The target is an HMA domain-containing protein from Flavobacteriaceae, possibly just one domain of it: MILVFKTNIFKQLEFHVKALLYSLKNISTIDFDFEDCDKILRVEATEDLSSEIELLLNSKGFYCKELE

The starting binder is a nanobody of 122 residues: QWQLVESGGGLVQAGGSLRLSCTASGFTVSIAVMGWYRQTAGNEREWVAAITSDGITGYADSVKGRFTISRDNAKNTVYLQMNSLKPEDTAVYYCAALDEATAFSPDAETYWGQGTPVTVSS

Predicted complex (target, then binder):
Amino acid sequence: MILVFKTNIFKQLEFHVKALLYSLKNISTIDFDFEDCDKILRVEATEDLSSEIELLLNSKGFYCKELE
Amino acid sequence: QWQLVESGGGLVQAGGSLRLSCTASGFTVSIAVMGWYRQTAGNEREWVAAITSDGITGYADSVKGRFTISRDNAKNTVYLQMNSLKPEDTAVYYCAALDEATAFSPDAETYWGQGTPVTVSS
């Protein structure tokens, strides 16, 4: 399934954010849209990790909110 | 200045193992996100694995279960243990570092080593 988030993640933060997200089980693909004004993050996962992703990124100082 | 020196690359048979090392100078590895990218000819660098300053480790799906990143603060060194190597793992491997304390600054930089080549023969 594809999970989609509004973020404040710009290009140089990609390295750090990938370390955090790939520490979670069942993530296969992470895509950033740095050109979008909402800095869209797309995560392909086998289960709904929305709350885990928000909590992890928010706890590290990133803004991250799921788009429904 | 921040510098990164990789070592441990080489030629290895499929199914074999290598350990890459990345020794840092000018900073303490414990303050940074440390990690590894790899690059094949004609392609962009691919994110492989990283360890955060507080020890969170992440791995790209293609290497999960085969590669292990670790950090030795006493030696100021980060390792990538690569097991069950496949021909698809053939690449130049680059160590990378980003200072977590300044990562949100407009002046933040990712620091790179010069790369260490790894060839996995079939």
């Amino acid at each position: 399934m594809i999970l989609v988030f509004k973020t404040n993640i710009f290009k140089q933060l990609e390295f750090h954010v990938k370390a955090l997200l790939y520490s979670l089980k069942n993530i296969s693909t992470i895509d950033f849209d740095f050109e979008d004004c909402d800095k869209i993050l797309r995560v392909e996962a086998t289960e709904d990790l929305s709350s885990e992703i928000e909590l992890l990124l928010n706890s590290k100082g990133f803004y991250c909110k799921e788009l429904e | 200045q921040w510098q990164l020196v990789e070592s441990g690359g080489g030629l290895v048979q499929a199914g074999g193992s290598l350990r890459l090392s990345c020794t840092a100078s000018g900073f303490t590895v414990s303050i940074a996100v440390m990690g590894w990218y790899r690059q094949t000819a004609g392609n962009e660098r691919e994110w492989v694995a990283a360890i955060t300053s507080d020890g969170i480790t992440g791995y790209a799906d293609s290497v999960k279960g085969r590669f292990t990143i670790s950090r030795d603060n006493a030696k100021n060194t980060v390792y990538l243990q690569m097991n069950s190597l496949k021909p698809e793992d053939t690449a130049v491997y680059y160590c990378a570092a980003l200072d977590e304390a300044t990562a949100f600054s407009p002046d933040a930089e990712t620091y790179w080593g010069q790369g260490t080549p790894v060839t996995v023969s079939s």

The site is mostly helical and centers on the target's Phe15 and His16. The binder's Val33, in CDR1, lies against both, while its Tyr37, Trp47, Ala96 and Leu98 gather around Phe15. From CDR2, Ile56 meets the target's Leu20, and Asp54 forms a salt bridge with the target's Lys60. Numbering is sequential along each chain and follows no antibody scheme.

All structures and binding effects described here are computed predictions, not laboratory measurements.

## Round 1: position 33

What happens when the binder's Val33 changes to Ile? Predicted binding is reduced. Valine rests against the target's Phe15 and His16, and isoleucine is only one carbon larger, yet the variant cannot be placed reliably on the target. Crowding is a possible cause, though there are no new contacts to confirm it. Val33 stays.

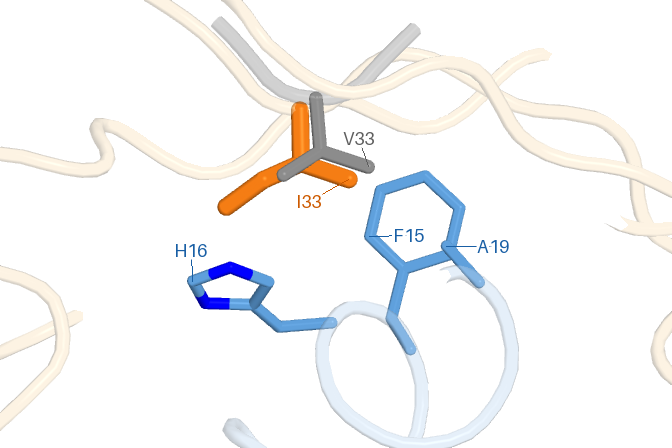
Val33 to Ile, with the old side chain in gray, the new one in orange, and the target's Phe15, His16 and Ala19 in blue. Each close-up shows one of several predicted models, with close polar atoms joined by dashes; only those that persist from model to model count as bonds in the text.

## Round 2: position 104

How does Phe104 to Asp, in the binder's CDR3, fare? It is predicted to be tolerated, with no real gain or loss. The phenylalanine ring lies against the target's Leu13, Gly61 and Phe62, which the small, charged aspartate only grazes. This suggests that the ring's packing contributes little. The working design keeps Phe104.

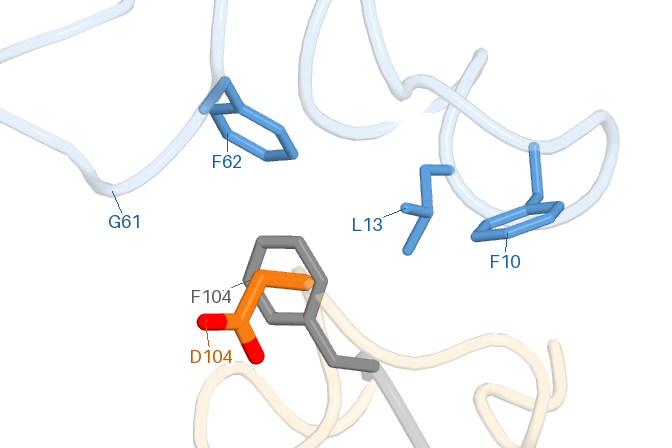
Phe104 to Asp, beside the target's Phe10, Leu13, Gly61 and Phe62.

## Round 3: position 57

What does Thr57 to Ile do in the binder's CDR2? This replacement is expected to help, and it enters the working design. Both side chains only brush the target's Ala19 and Ser23, and the binder's Ala50 loses its packing against that same alanine. Isoleucine makes the position more hydrophobic, but the contacts do not explain the gain.

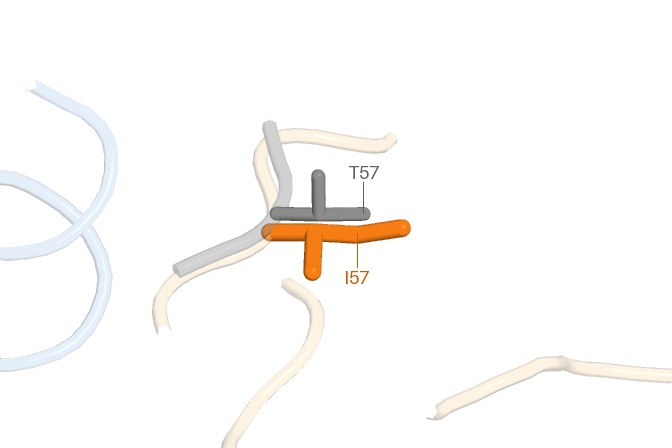
Thr57 to Ile, with no target residue near enough to be drawn.

## Round 4: position 59

What comes of Tyr59 to Trp, further along the binder's CDR2? It is disfavored by the calculation, so Tyr59 remains. Either ring makes only glancing contact with the target's Tyr22. The larger tryptophan thus adds bulk without adding packing, although why it does worse is unclear from the contacts.

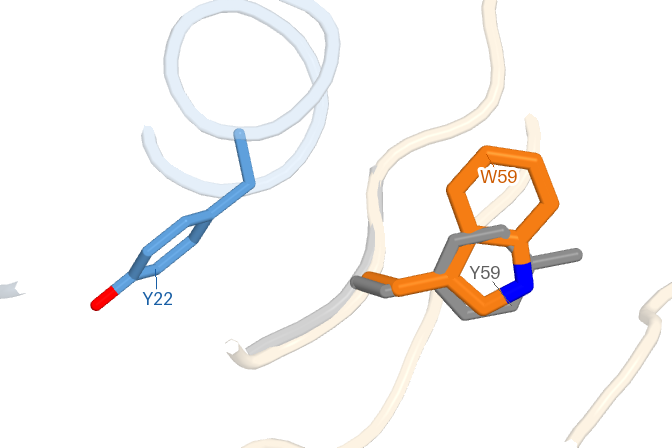
Tyr59 to Trp, next to the target's Tyr22.

## Round 5: position 33

How does the binder respond to Val33 to His? Predicted binding is sharply reduced. Histidine keeps valine's packing against the target's Phe15 and His16 and even adds a hydrogen bond to His16. Elsewhere, however, the binder's Asp61 comes away from the target's Ser28, and the binder's Glu100 from the target's His16. The ring may need enough extra room to shift the interface, at a cost the hydrogen bond cannot repay. Val33 is retained.

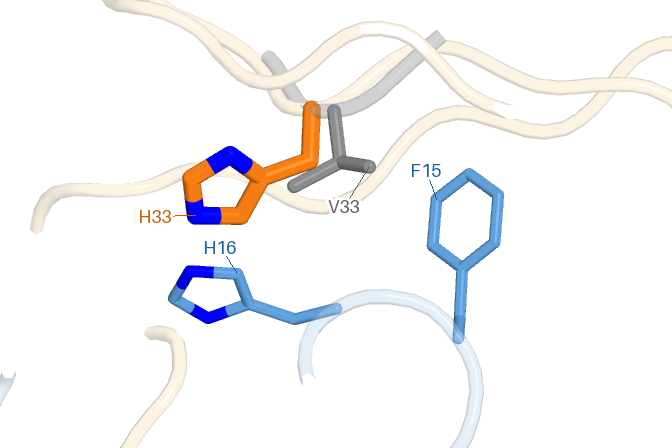
Val33 to His, with the target's Phe15 and His16.

## Round 6: position 107

Does Asp107 to Glu, in the binder's CDR3, make a difference? Predicted binding is essentially unchanged, and Asp107 stays. The replacement lengthens the side chain while keeping its negative charge, and neither version holds a lasting contact with the target. The binder's Phe104 stops packing against the target's Leu13, another hint that this contact matters little.

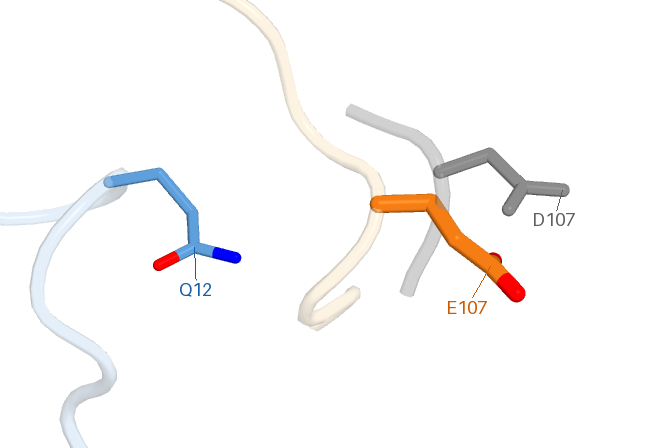
Asp107 to Glu, shown with the target's Gln12.

## Round 7: position 33

What about Val33 to Thr in the binder? The calculation favors it, and Thr33 joins Ile57 in the working design. Threonine has nearly the shape of valine, with a hydroxyl in place of one methyl group. It preserves the packing against the target's Phe15 and His16 and adds a hydrogen bond to His16, which now also contacts the binder's Thr52. The likely advantage is that threonine supplies a polar partner without the bulk that histidine brings.

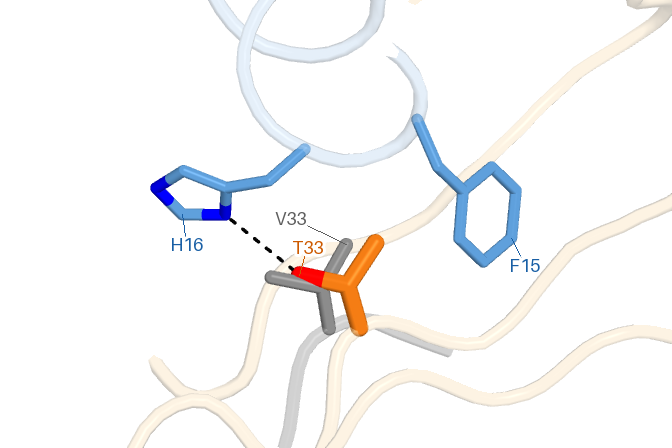
Val33 to Thr, alongside the target's Phe15 and His16.

## Round 8: position 33

Where does Thr33 to Ile take the binder? It is predicted to be very damaging. Isoleucine still lies against the target's Phe15 and His16, but it has no hydroxyl to bond with His16, and the binder's Thr52 loses its contact there too. Since isoleucine also falls short of valine, the penalty probably combines excess size with the missing hydrogen bond. Thr33 is kept.

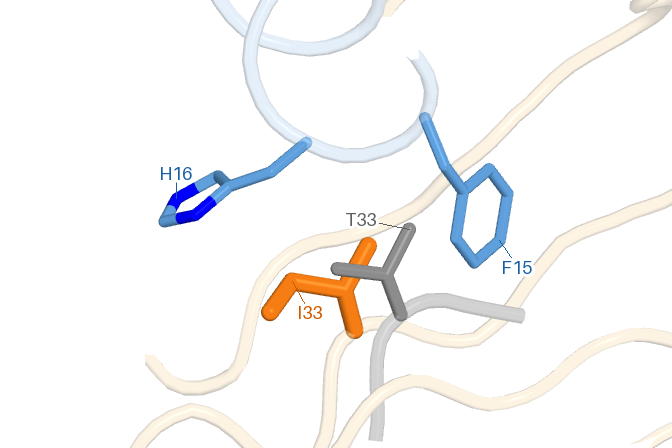
Thr33 to Ile, with the target's Phe15 and His16 in view.

## Round 9: position 35

What is the effect of Gly35 to Asp in the binder's CDR1? It is expected to hurt badly. Glycine sits just within reach of the target's Phe15, whereas the aspartate variant yields no dependable bound arrangement. One plausible reading is that a charged group is forced into a tight space beside an aromatic ring, where it would have to shed its water. Gly35 remains.

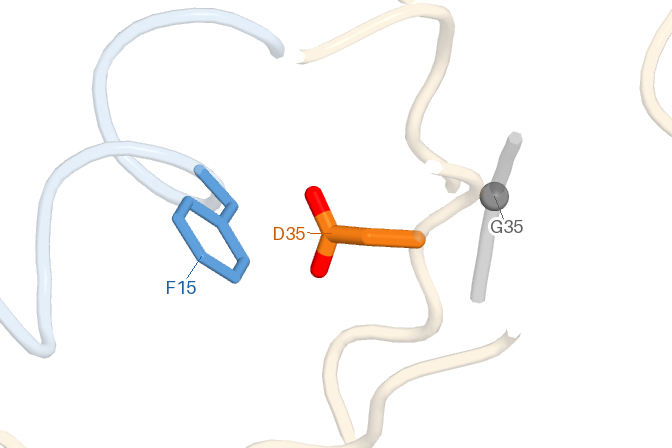
Gly35 to Asp, near the target's Phe15.

## Round 10: position 35

And Gly35 to Ser, at the same binder position? This is strongly disfavored by the calculation, and glycine stays.

Serine presses against the target's Phe15, which glycine hardly reaches, and the surrounding contacts rearrange. The binder's Leu98 gains packing with the target's Gln12 and Leu13, and the binder's Ala103 makes a backbone hydrogen bond to that glutamine. Meanwhile, contacts present in the working design disappear. The binder's Trp47 loses its hydrogen bond to the backbone of the target's Phe15 and its packing with the target's Ala19, and the binder's Ala50 parts from Phe15. Together with the aspartate result, this suggests that Phe15 needs the space glycine leaves open.

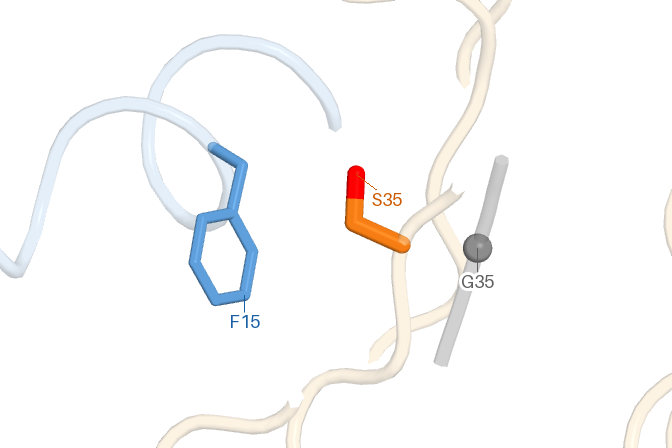
Gly35 to Ser, beside the target's Phe15.

## Round 11: position 100

What follows from Glu100 to Lys, a charge reversal in the binder's CDR3? The calculation shows no clear preference. Glutamate rests against the target's His16, while lysine finds no stable partner. The binder's Leu98 and Ala101 take up contact with that histidine, perhaps compensating. The binder's Ala103 also meets the target's Gly61, as the binder's Phe104 leaves the target's Phe62. This loop seems able to trade contacts at little cost. Glu100 is retained.

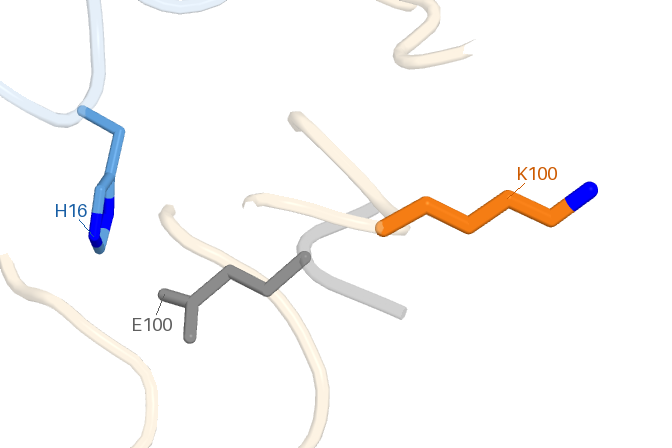
Glu100 to Lys, shown with the target's His16.

## Round 12: position 58

How does Gly58 to Leu play out in the binder's CDR2? Predicted binding is greatly reduced. Glycine skims the target's Ala19, Tyr22 and Ser23, and with leucine no trustworthy placement of the binder emerges. The backbone here probably runs too close to the target's helix to admit a large, branched side chain. The working design keeps Gly58.

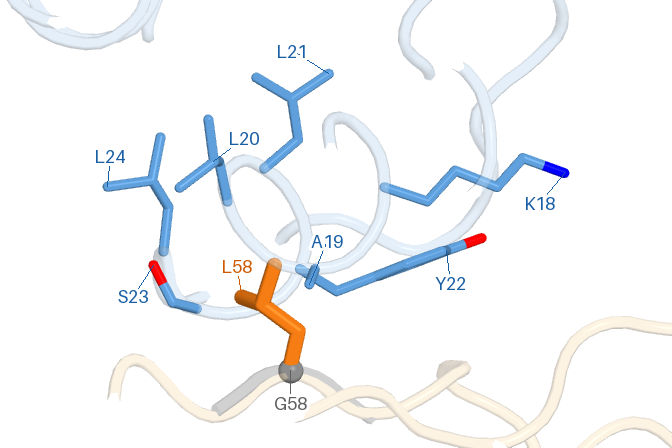
Gly58 to Leu, laid onto the earlier design's pose, with the target's residues Lys18 through Leu24.

## Round 13: position 34

What does Met34 to Phe bring to the binder's CDR1? It is expected to hurt and is not carried forward. Both residues have only marginal contact with the target's Phe15, so the interface offers no explanation. This position usually points into a nanobody's core, where a rigid ring might disturb the neighboring Thr33 and Gly35.

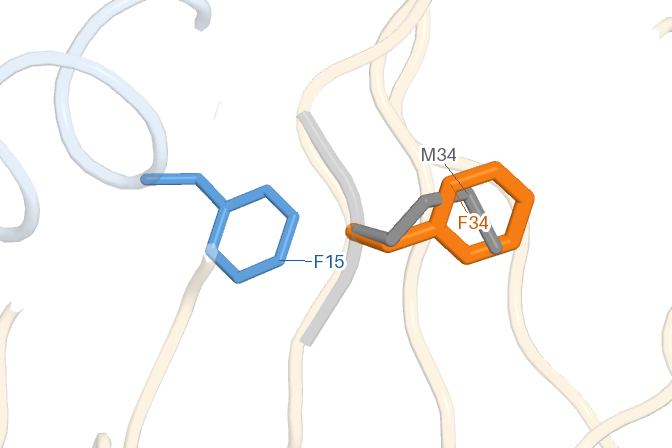
Met34 to Phe, with the target's Phe15.

## Round 14: position 34

How does the binder take Met34 to Ile? The replacement is predicted to be neutral. Like methionine, isoleucine scarcely reaches the target's Phe15, and the binder's Leu98 loses its packing against that ring with no evident penalty. The position may accept an aliphatic side chain of similar volume more readily than a bulky aromatic one. Met34 stays.

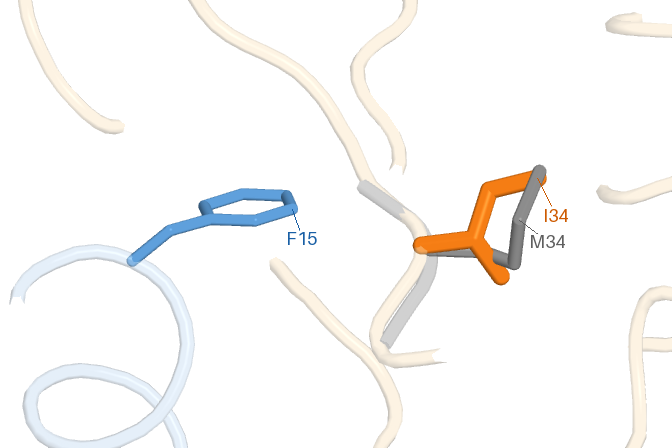
Met34 to Ile, near the target's Phe15.

## Round 15: position 56

What happens with Ile56 to Leu in the binder's CDR2? Predicted binding is reduced, so Ile56 remains. Isoleucine sits against the target's Leu20, whereas leucine only brushes the target's Leu20, Ser23 and Lys60. The two side chains are equal in size and similarly hydrophobic, which points to shape: branching next to the backbone appears to put isoleucine's carbons where this surface can use them.

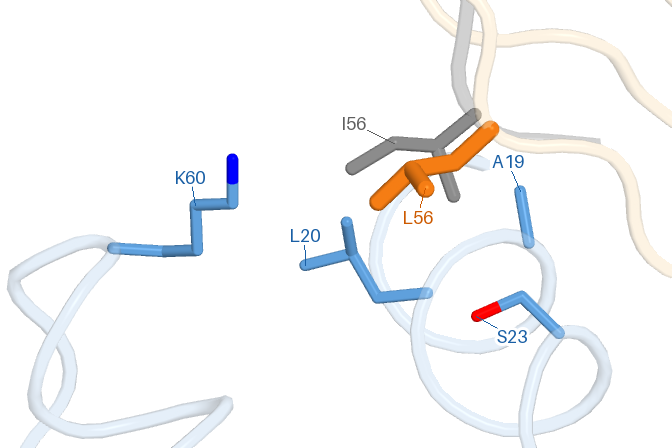
Ile56 to Leu, among the target's Ala19, Leu20, Ser23 and Lys60.

## Round 16: position 54

What is the result of Asp54 to Arg, also in the binder's CDR2? It is predicted to be damaging. Aspartate forms a salt bridge with the target's Lys60, while arginine makes no persistent contact with the target. Losing that pairing and bringing a positive charge near the lysine are the likely costs. Asp54 is kept.

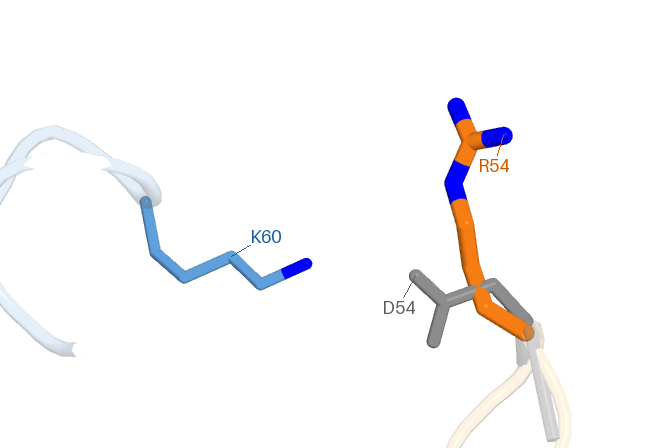
Asp54 to Arg, with the target's Lys60.

## The final design and its lessons

The best design overall comes from round 7 and carries Thr57 to Ile and Val33 to Thr. Its predicted binding is much improved over the start, though the modelled interface is only moderately certain.

Its sequence is: QWQLVESGGGLVQAGGSLRLSCTASGFTVSIATMGWYRQTAGNEREWVAAITSDGIIGYADSVKGRFTISRDNAKNTVYLQMNSLKPEDTAVYYCAALDEATAFSPDAETYWGQGTPVTVSS

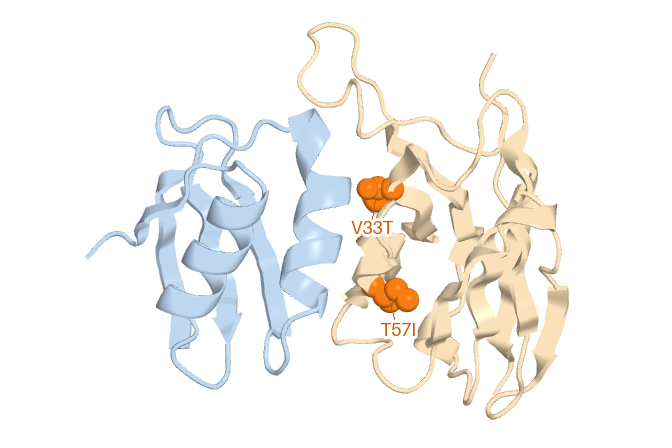
The whole final complex, with the target in pale blue, the binder in pale orange, and the changed side chains, Thr33 and Ile57, as orange spheres.

The predictions favor a binder that encloses the target's Phe15 without crowding it. The binder's Thr33, Tyr37, Trp47, Ala50, Ala96 and Leu98 form a largely hydrophobic lining for that ring, although only position 33 among them is varied here. There the preference is for a compact side chain that can both pack and hydrogen bond to the target's His16. Threonine does both, while the larger isoleucine and histidine are disfavored.

In the binder's CDR2, the calculation favors a negative charge at 54 facing the target's Lys60, and isoleucine at 56 against the target's Leu20. It also prefers isoleucine to threonine at 57, for reasons the contacts leave open. Binder positions 100, 104 and 107 in CDR3 appear more forgiving, at least for the replacements tried.

Above all, the predictions argue against adding bulk where the fit already looks close. They favor keeping glycine at binder positions 35 and 58, staying small at 33, and avoiding phenylalanine at 34 and tryptophan at 59.